The binder covers a surface of strands and loops near the C-terminal end of the target, where hydrophobic side chains lie beside backbone groups available for hydrogen bonding. The target is the cell shape determination protein CcmA from an unclassified Rhodobacter, possibly a single domain of it, and the binder is a 75-residue minibinder. All structures and binding effects here are computed, not measured.

Target sequence: MINVDDSFTVLGTNVTFEANIKSKSGISIIGTLQGDVDATEISASAGSHVQGDIKALIAELHGSVTGNIHAGLVRVFPTAVIDGDIHCASLSVLPGSVLNGKIIIKGDPKEPAFA

Starting binder: QEYNLSYALREYFGEDYDDEEDEIEIVRPPGRGNKLLVLFKGKFYWFDLETGRFEEPEEDEEELREAFEEYYRRR

Modelled complex:
Amino acid sequence: MINVDDSFTVLGTNVTFEANIKSKSGISIIGTLQGDVDATEISASAGSHVQGDIKALIAELHGSVTGNIHAGLVRVFPTAVIDGDIHCASLSVLPGSVLNGKIIIKGDPKEPAFA
Amino acid sequence: QEYNLSYALREYFGEDYDDEEDEIEIVRPPGRGNKLLVLFKGKFYWFDLETGRFEEPEEDEEELREAFEEYYRRR
Repeated sequence: MINVDDSFTVLGTNVTFEANIKSKSGISIIGTLQGDVDATEISASAGSHVQGDIKALIAELHGSVTGNIHAGLVRVFPTAVIDGDIHCASLSVLPGSVLNGKIIIKGDPKEPAFA
Repeated sequence: QEYNLSYALREYFGEDYDDEEDEIEIVRPPGRGNKLLVLFKGKFYWFDLETGRFEEPEEDEEELREAFEEYYRRR
């Protein structure tokens, strides 16, 4: 378990990082993460791979996620592939994105909270 | 052109969508451009990512169910 008060970045396009990561601020994922992430803001770059569950207030996803997402607000960008379930209040999607799974939308989309 | 699916669900389905109880299931089948195939309460709908709108399908229900089952978590 990696637990930090500040932002944390998982780097390296050919690197697999095996850890559960918790941050009171943000997590930026550029490479491959095998583990769960829990942060206020999570950003997964194009070409990134998250194999695990995501818990956030805000998740901005350009890469792939295999696992379940619990967030207040989820934005799914054109390069993203989401394979798993999404629990959120606000879900935004852009053309090109791939979503496969159950979508559970609960709460006020204007007031995102941890789901 | 970013569209909010949470608002689109409530606008299209109105009171039929209960945000405490209901769920939808989604796949992205190939060959349909930027459209998501959505299953809600046993019925299929398209969500057009270019317009941000739900549409009732013109395809037969059996055809859509076969496409859905082929791509839903079993690509």

## Step 1: I26A

I26A is worth a look, because it greatly improves predicted binding. In the binder's first strand, I26 rests on target L99 and I103 and makes a backbone hydrogen bond with G101. A26 still touches I103, but the pose shifts and its backbone now pairs with that residue. The smaller side chain probably lets the strand settle into a better register. The mutation is carried forward.

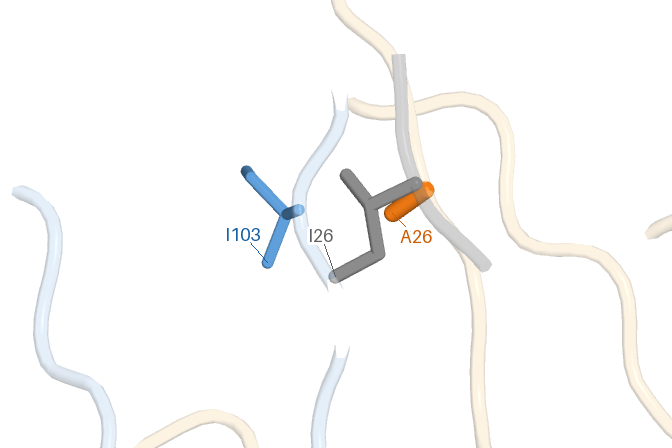
I26A beside target I103, with the old binder laid onto the new pose, the old side chain gray, the new one orange and the target residue blue. Only one of the repeated predictions is pictured each time, with dashes for its possible hydrogen bonds; the text follows the consensus of the predictions, so the two can differ.

## Step 2: S6R

Bearing S6R, the binder is predicted to bind far less strongly than the best design so far. S6, in the first helix, hydrogen-bonds to the backbone of target A89 and L91 and touches P109. Arginine yields no reliable model of the complex, possibly because it is too long for a site so near the target backbone. Serine stays.

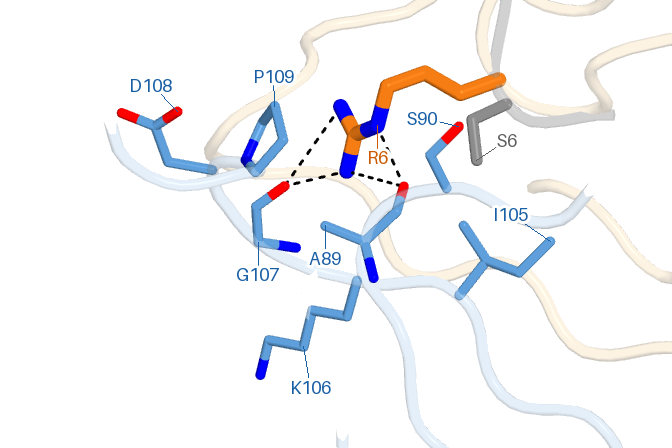
S6R with target A89, S90 and I105 through P109.

## Step 3: A26D

Under A26D, computed affinity drops sharply. A26 lies against target I103 and pairs with its backbone, whereas the aspartate variant cannot be placed with confidence. Burying a charge against that hydrophobic side chain is likely to be costly. Alanine is retained.

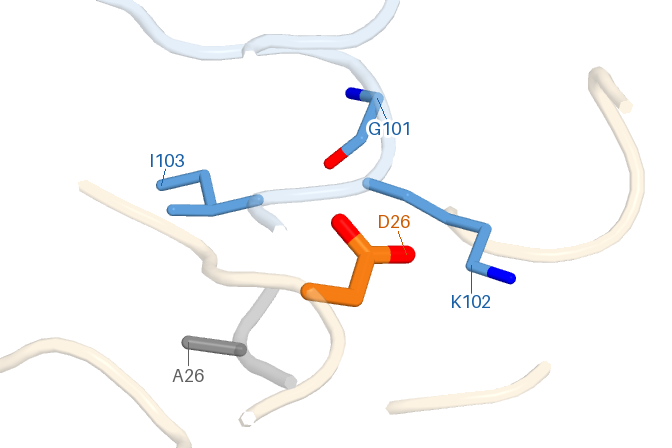
A26D with target G101, K102 and I103.

## Step 4: N4F

With N4F, the modelled association seems to hold. This binder loop position trades hydrogen bonds to target S90 and S92 for packing against L73 and S92, while binder S6 exchanges its bonds to the target backbone for one to S90. The new packing may offset the lost polar contacts. The mutation is not kept.

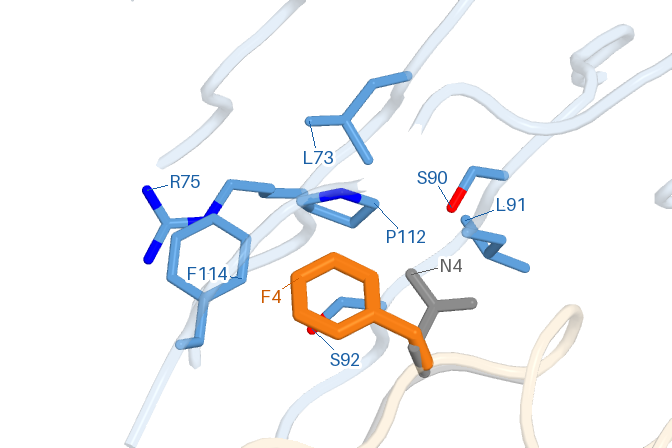
N4F among target residues including L73, S90 and S92.

## Step 5: L5I

Against the best design so far, L5I keeps predicted affinity at baseline. Both residues, in the binder's first helix, pair with the backbone of target L91 and touch I105. Isoleucine adds packing against L91, while binder N4 loses its bond to target S92. Either aliphatic side chain appears adequate, and leucine stays.

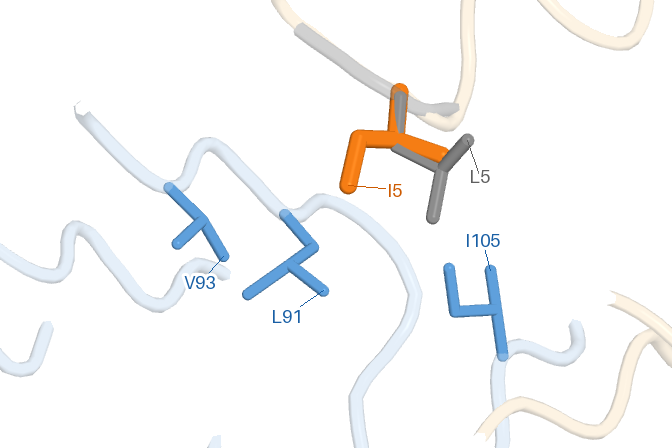
L5I with target L91, V93 and I105.

## Step 6: S6N

S6N merits attention, because it severely impairs predicted binding. Asparagine preserves the bonds to the backbone of target A89 and L91 and adds one to S90, but gives up P109. Further along the helix, binder Y7 loses target P109 and K110, and binder R10 loses target G107. Together with S6R, this suggests that side chains larger than serine disturb the seating of the helix. The mutation is dropped.

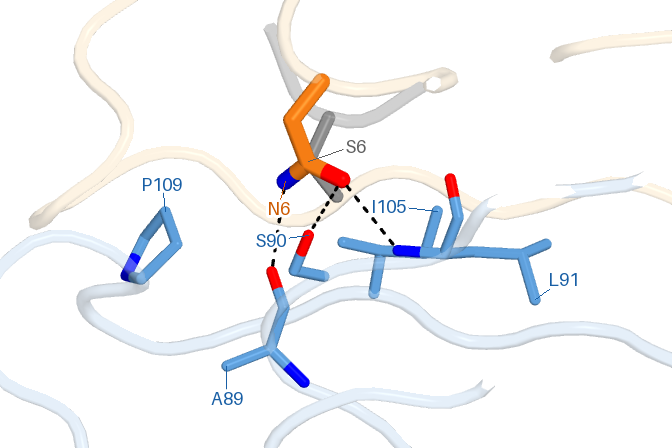
S6N with target A89, S90, L91, I105 and P109.

## Step 7: I24V

Bearing I24V, the binder is predicted to bind more strongly. This first-strand position keeps its backbone hydrogen bond with target I105 but no longer packs against it, and binder D19 gains contact with target P109. Valine suits strands and its smaller size may ease the fit, although the contacts do not clearly explain the gain. I24V joins I26A in the best design so far.

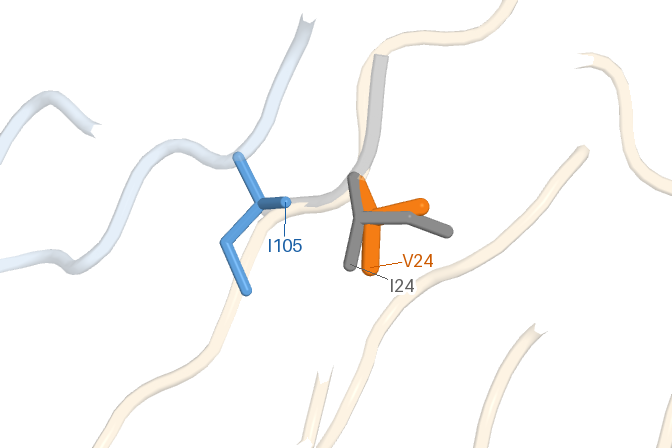
I24V beside target I105.

## Step 8: E23L

Under E23L, computed affinity holds steady. E23, in the loop before the binder's first strand, leans on target I104, and leucine reaches both I104 and K106. Neither the charge nor the extra nonpolar surface seems decisive here, and glutamate remains.

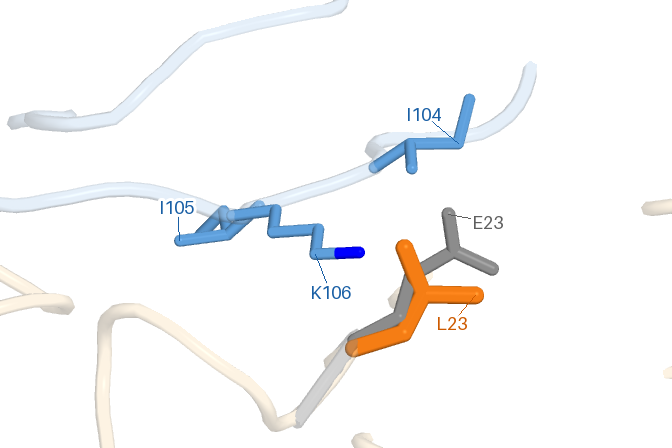
E23L with target I104, I105 and K106.

## Step 9: V27F

With V27F, the modelled association seems to deteriorate. V27, in the binder's first strand, sits against target K102, while phenylalanine loses that contact and only grazes G101. The ring is perhaps too bulky to lie along the lysine as valine does. The mutation is set aside.

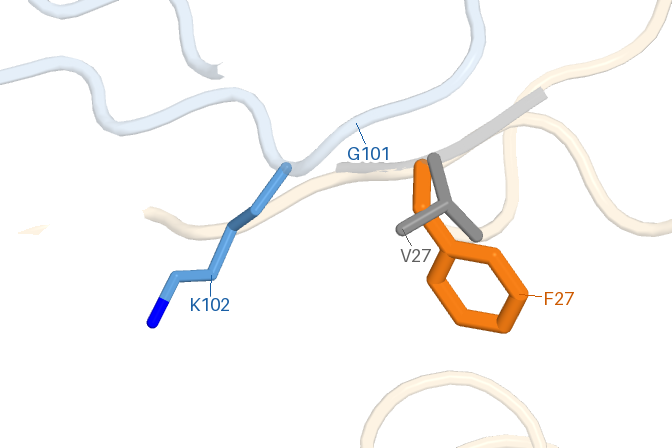
V27F with target G101 and K102.

## Step 10: E50D

Relative to the best design so far, E50D greatly lowers predicted affinity. Binder loop residue E50 rests on target P95, but aspartate makes no lasting contact. The pose shifts, and binder E2 and N4 lose their hydrogen bonds to target S92 and S90, respectively. Since the charge is unchanged, glutamate's extra reach is the likely difference. E50 is retained.

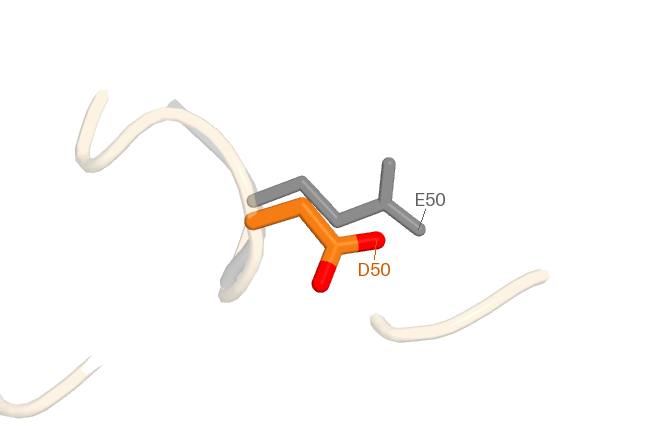
E50D, with the old binder laid onto the new pose and no target residue close enough to draw.

## Step 11: R75T

R75T is of interest, because it leaves predicted binding about the same. The binder's last residue gives up a salt bridge with target D85 and touches N100 instead, while binder Y71 gains contacts with target L99 and N100. These may compensate, or the terminal salt bridge may contribute little. The mutation is not adopted.

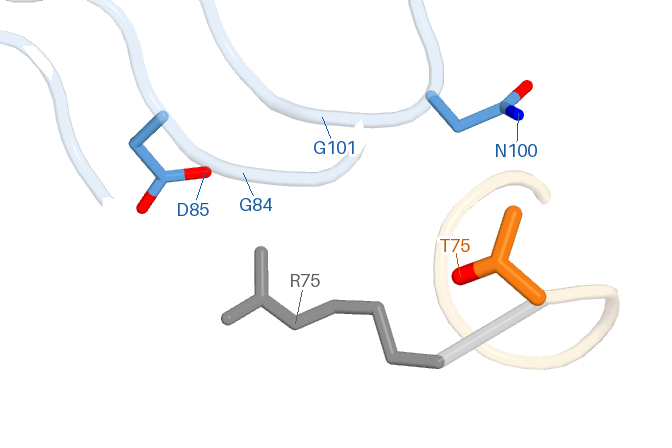
Binder mutation R75T with target G84, D85, N100 and G101.

## Step 12: E21P

Bearing E21P, the binder is expected to bind much less strongly. Loop residue E21 only brushes target K106, and proline has no stable contact. Nearby, however, binder D19 loses its backbone hydrogen bond and packing with target G107. Proline restricts backbone geometry and plausibly bends the loop out of its binding shape. Glutamate stays.

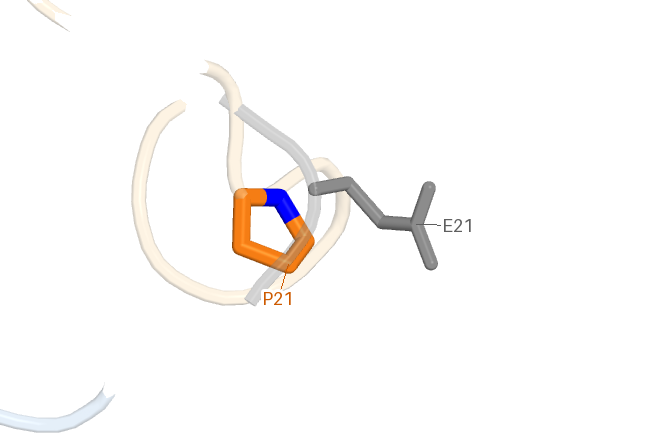
E21P, with no target residue near enough to show.

## Step 13: Y7K

Under Y7K, computed affinity goes down. Y7, in the binder's first helix, lies against target P109 and K110, whereas lysine finds no steady partner. The pose shifts, and binder L5 pairs with the backbone of target A89. An aromatic ring probably suits the proline surface better than a flexible cation, which K110 could also repel. Tyrosine is kept.

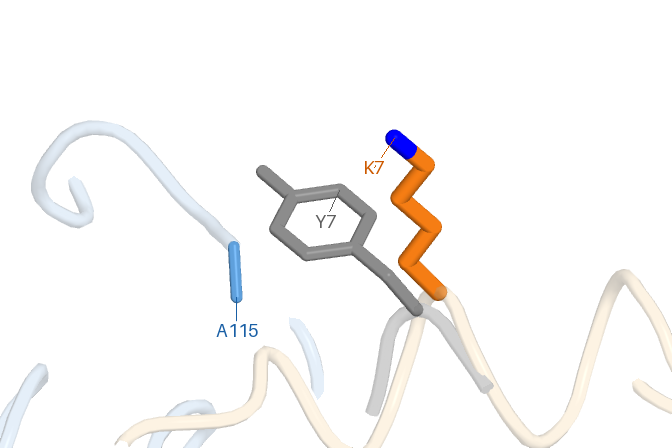
Y7K with target A115, the old binder laid onto the new pose.

## Step 14: E23F

With E23F, the modelled association appears unchanged. The binder side chain moves from target I104 to K106. Binder D19 loses its contacts with target G107 and P109, while binder R10 gains a bond to the G107 backbone. As with leucine, the position seems tolerant, and the mutation is not carried forward.

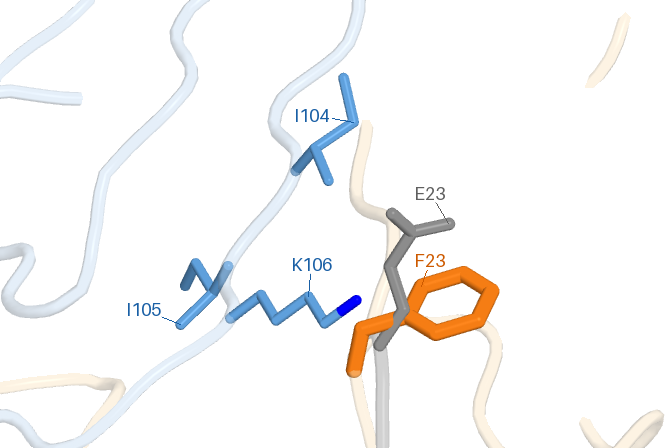
E23F with target I104, I105 and K106.

## Step 15: R10K

Compared with the best design so far, R10K keeps predicted affinity level. At this position in the binder's first helix, both residues form a salt bridge with target D108 and touch P109. Lysine avoids arginine's close approach to the like charge of target K110, without evident benefit. Either cation seems to serve, and arginine remains.

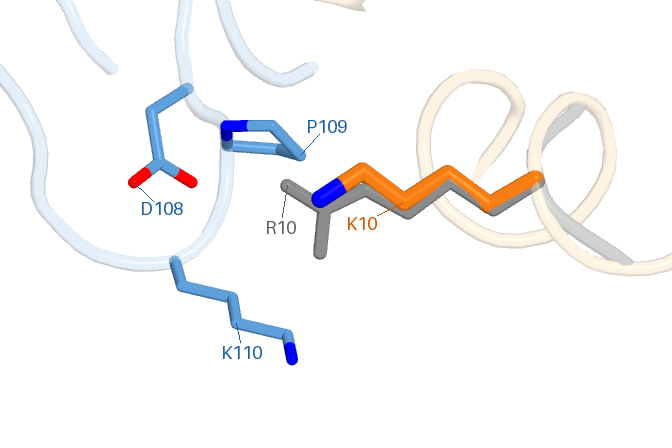
R10K with target D108, P109 and K110.

## Step 16: R28K

R28K deserves a look, because it improves predicted binding. In the loop after the binder's first strand, arginine and lysine both hydrogen-bond to the backbone of target S97 and lie against L99. The slimmer lysine may fit more easily, but the unchanged contacts do not explain the gain. The mutation is kept.

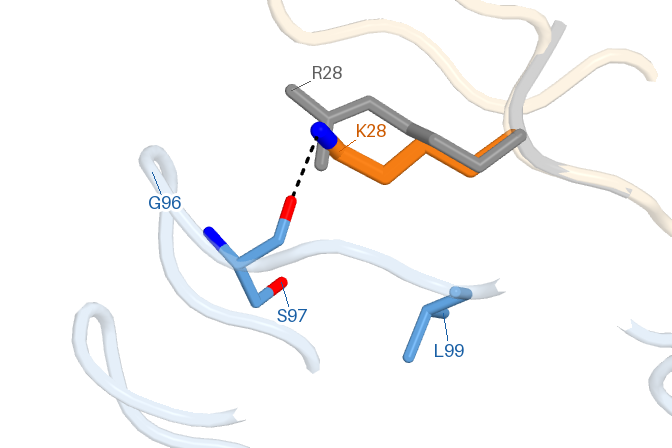
R28K with target G96, S97 and L99.

## The resulting design

The best design overall is I24V+I26A+R28K. Its interface is modelled with confidence, and its predicted binding is far better than that of the starting binder.

Final binder: QEYNLSYALREYFGEDYDDEEDEVEAVKPPGRGNKLLVLFKGKFYWFDLETGRFEEPEEDEEELREAFEEYYRRR

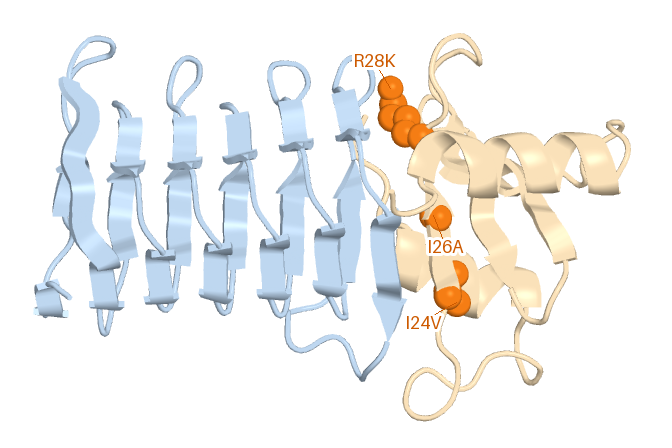
The whole final complex, with the target pale blue, the binder pale orange and the side chains of I24V+I26A+R28K as orange spheres.

## What the target wants

The predictions favor a binder strand whose positions 24 and 26 pair with the backbone of target I105 and I103. Compact nonpolar side chains do best along it: valine at 24 and 27 and, above all, alanine at 26. Just beyond, lysine is preferred to arginine at binder position 28, beside target S97 and L99.

In the binder's first helix, the models favor leucine or isoleucine at 5 against target I105, and a small serine at 6 to bond with the backbone of target A89 and L91. Either arginine or lysine at 10 serves opposite target D108. Tyrosine is preferred to lysine at 7, although it is not among the final design's contacts. Elsewhere, binder position 50 appears to need glutamate's length to reach target P95.

Binder positions 4, 23 and 75 tolerate the mutations tried, with no predicted gain. The predictions argue against enlarging S6, placing aspartate at 26 or a bulky ring at 27, shortening E50, and putting proline into the loop at 21.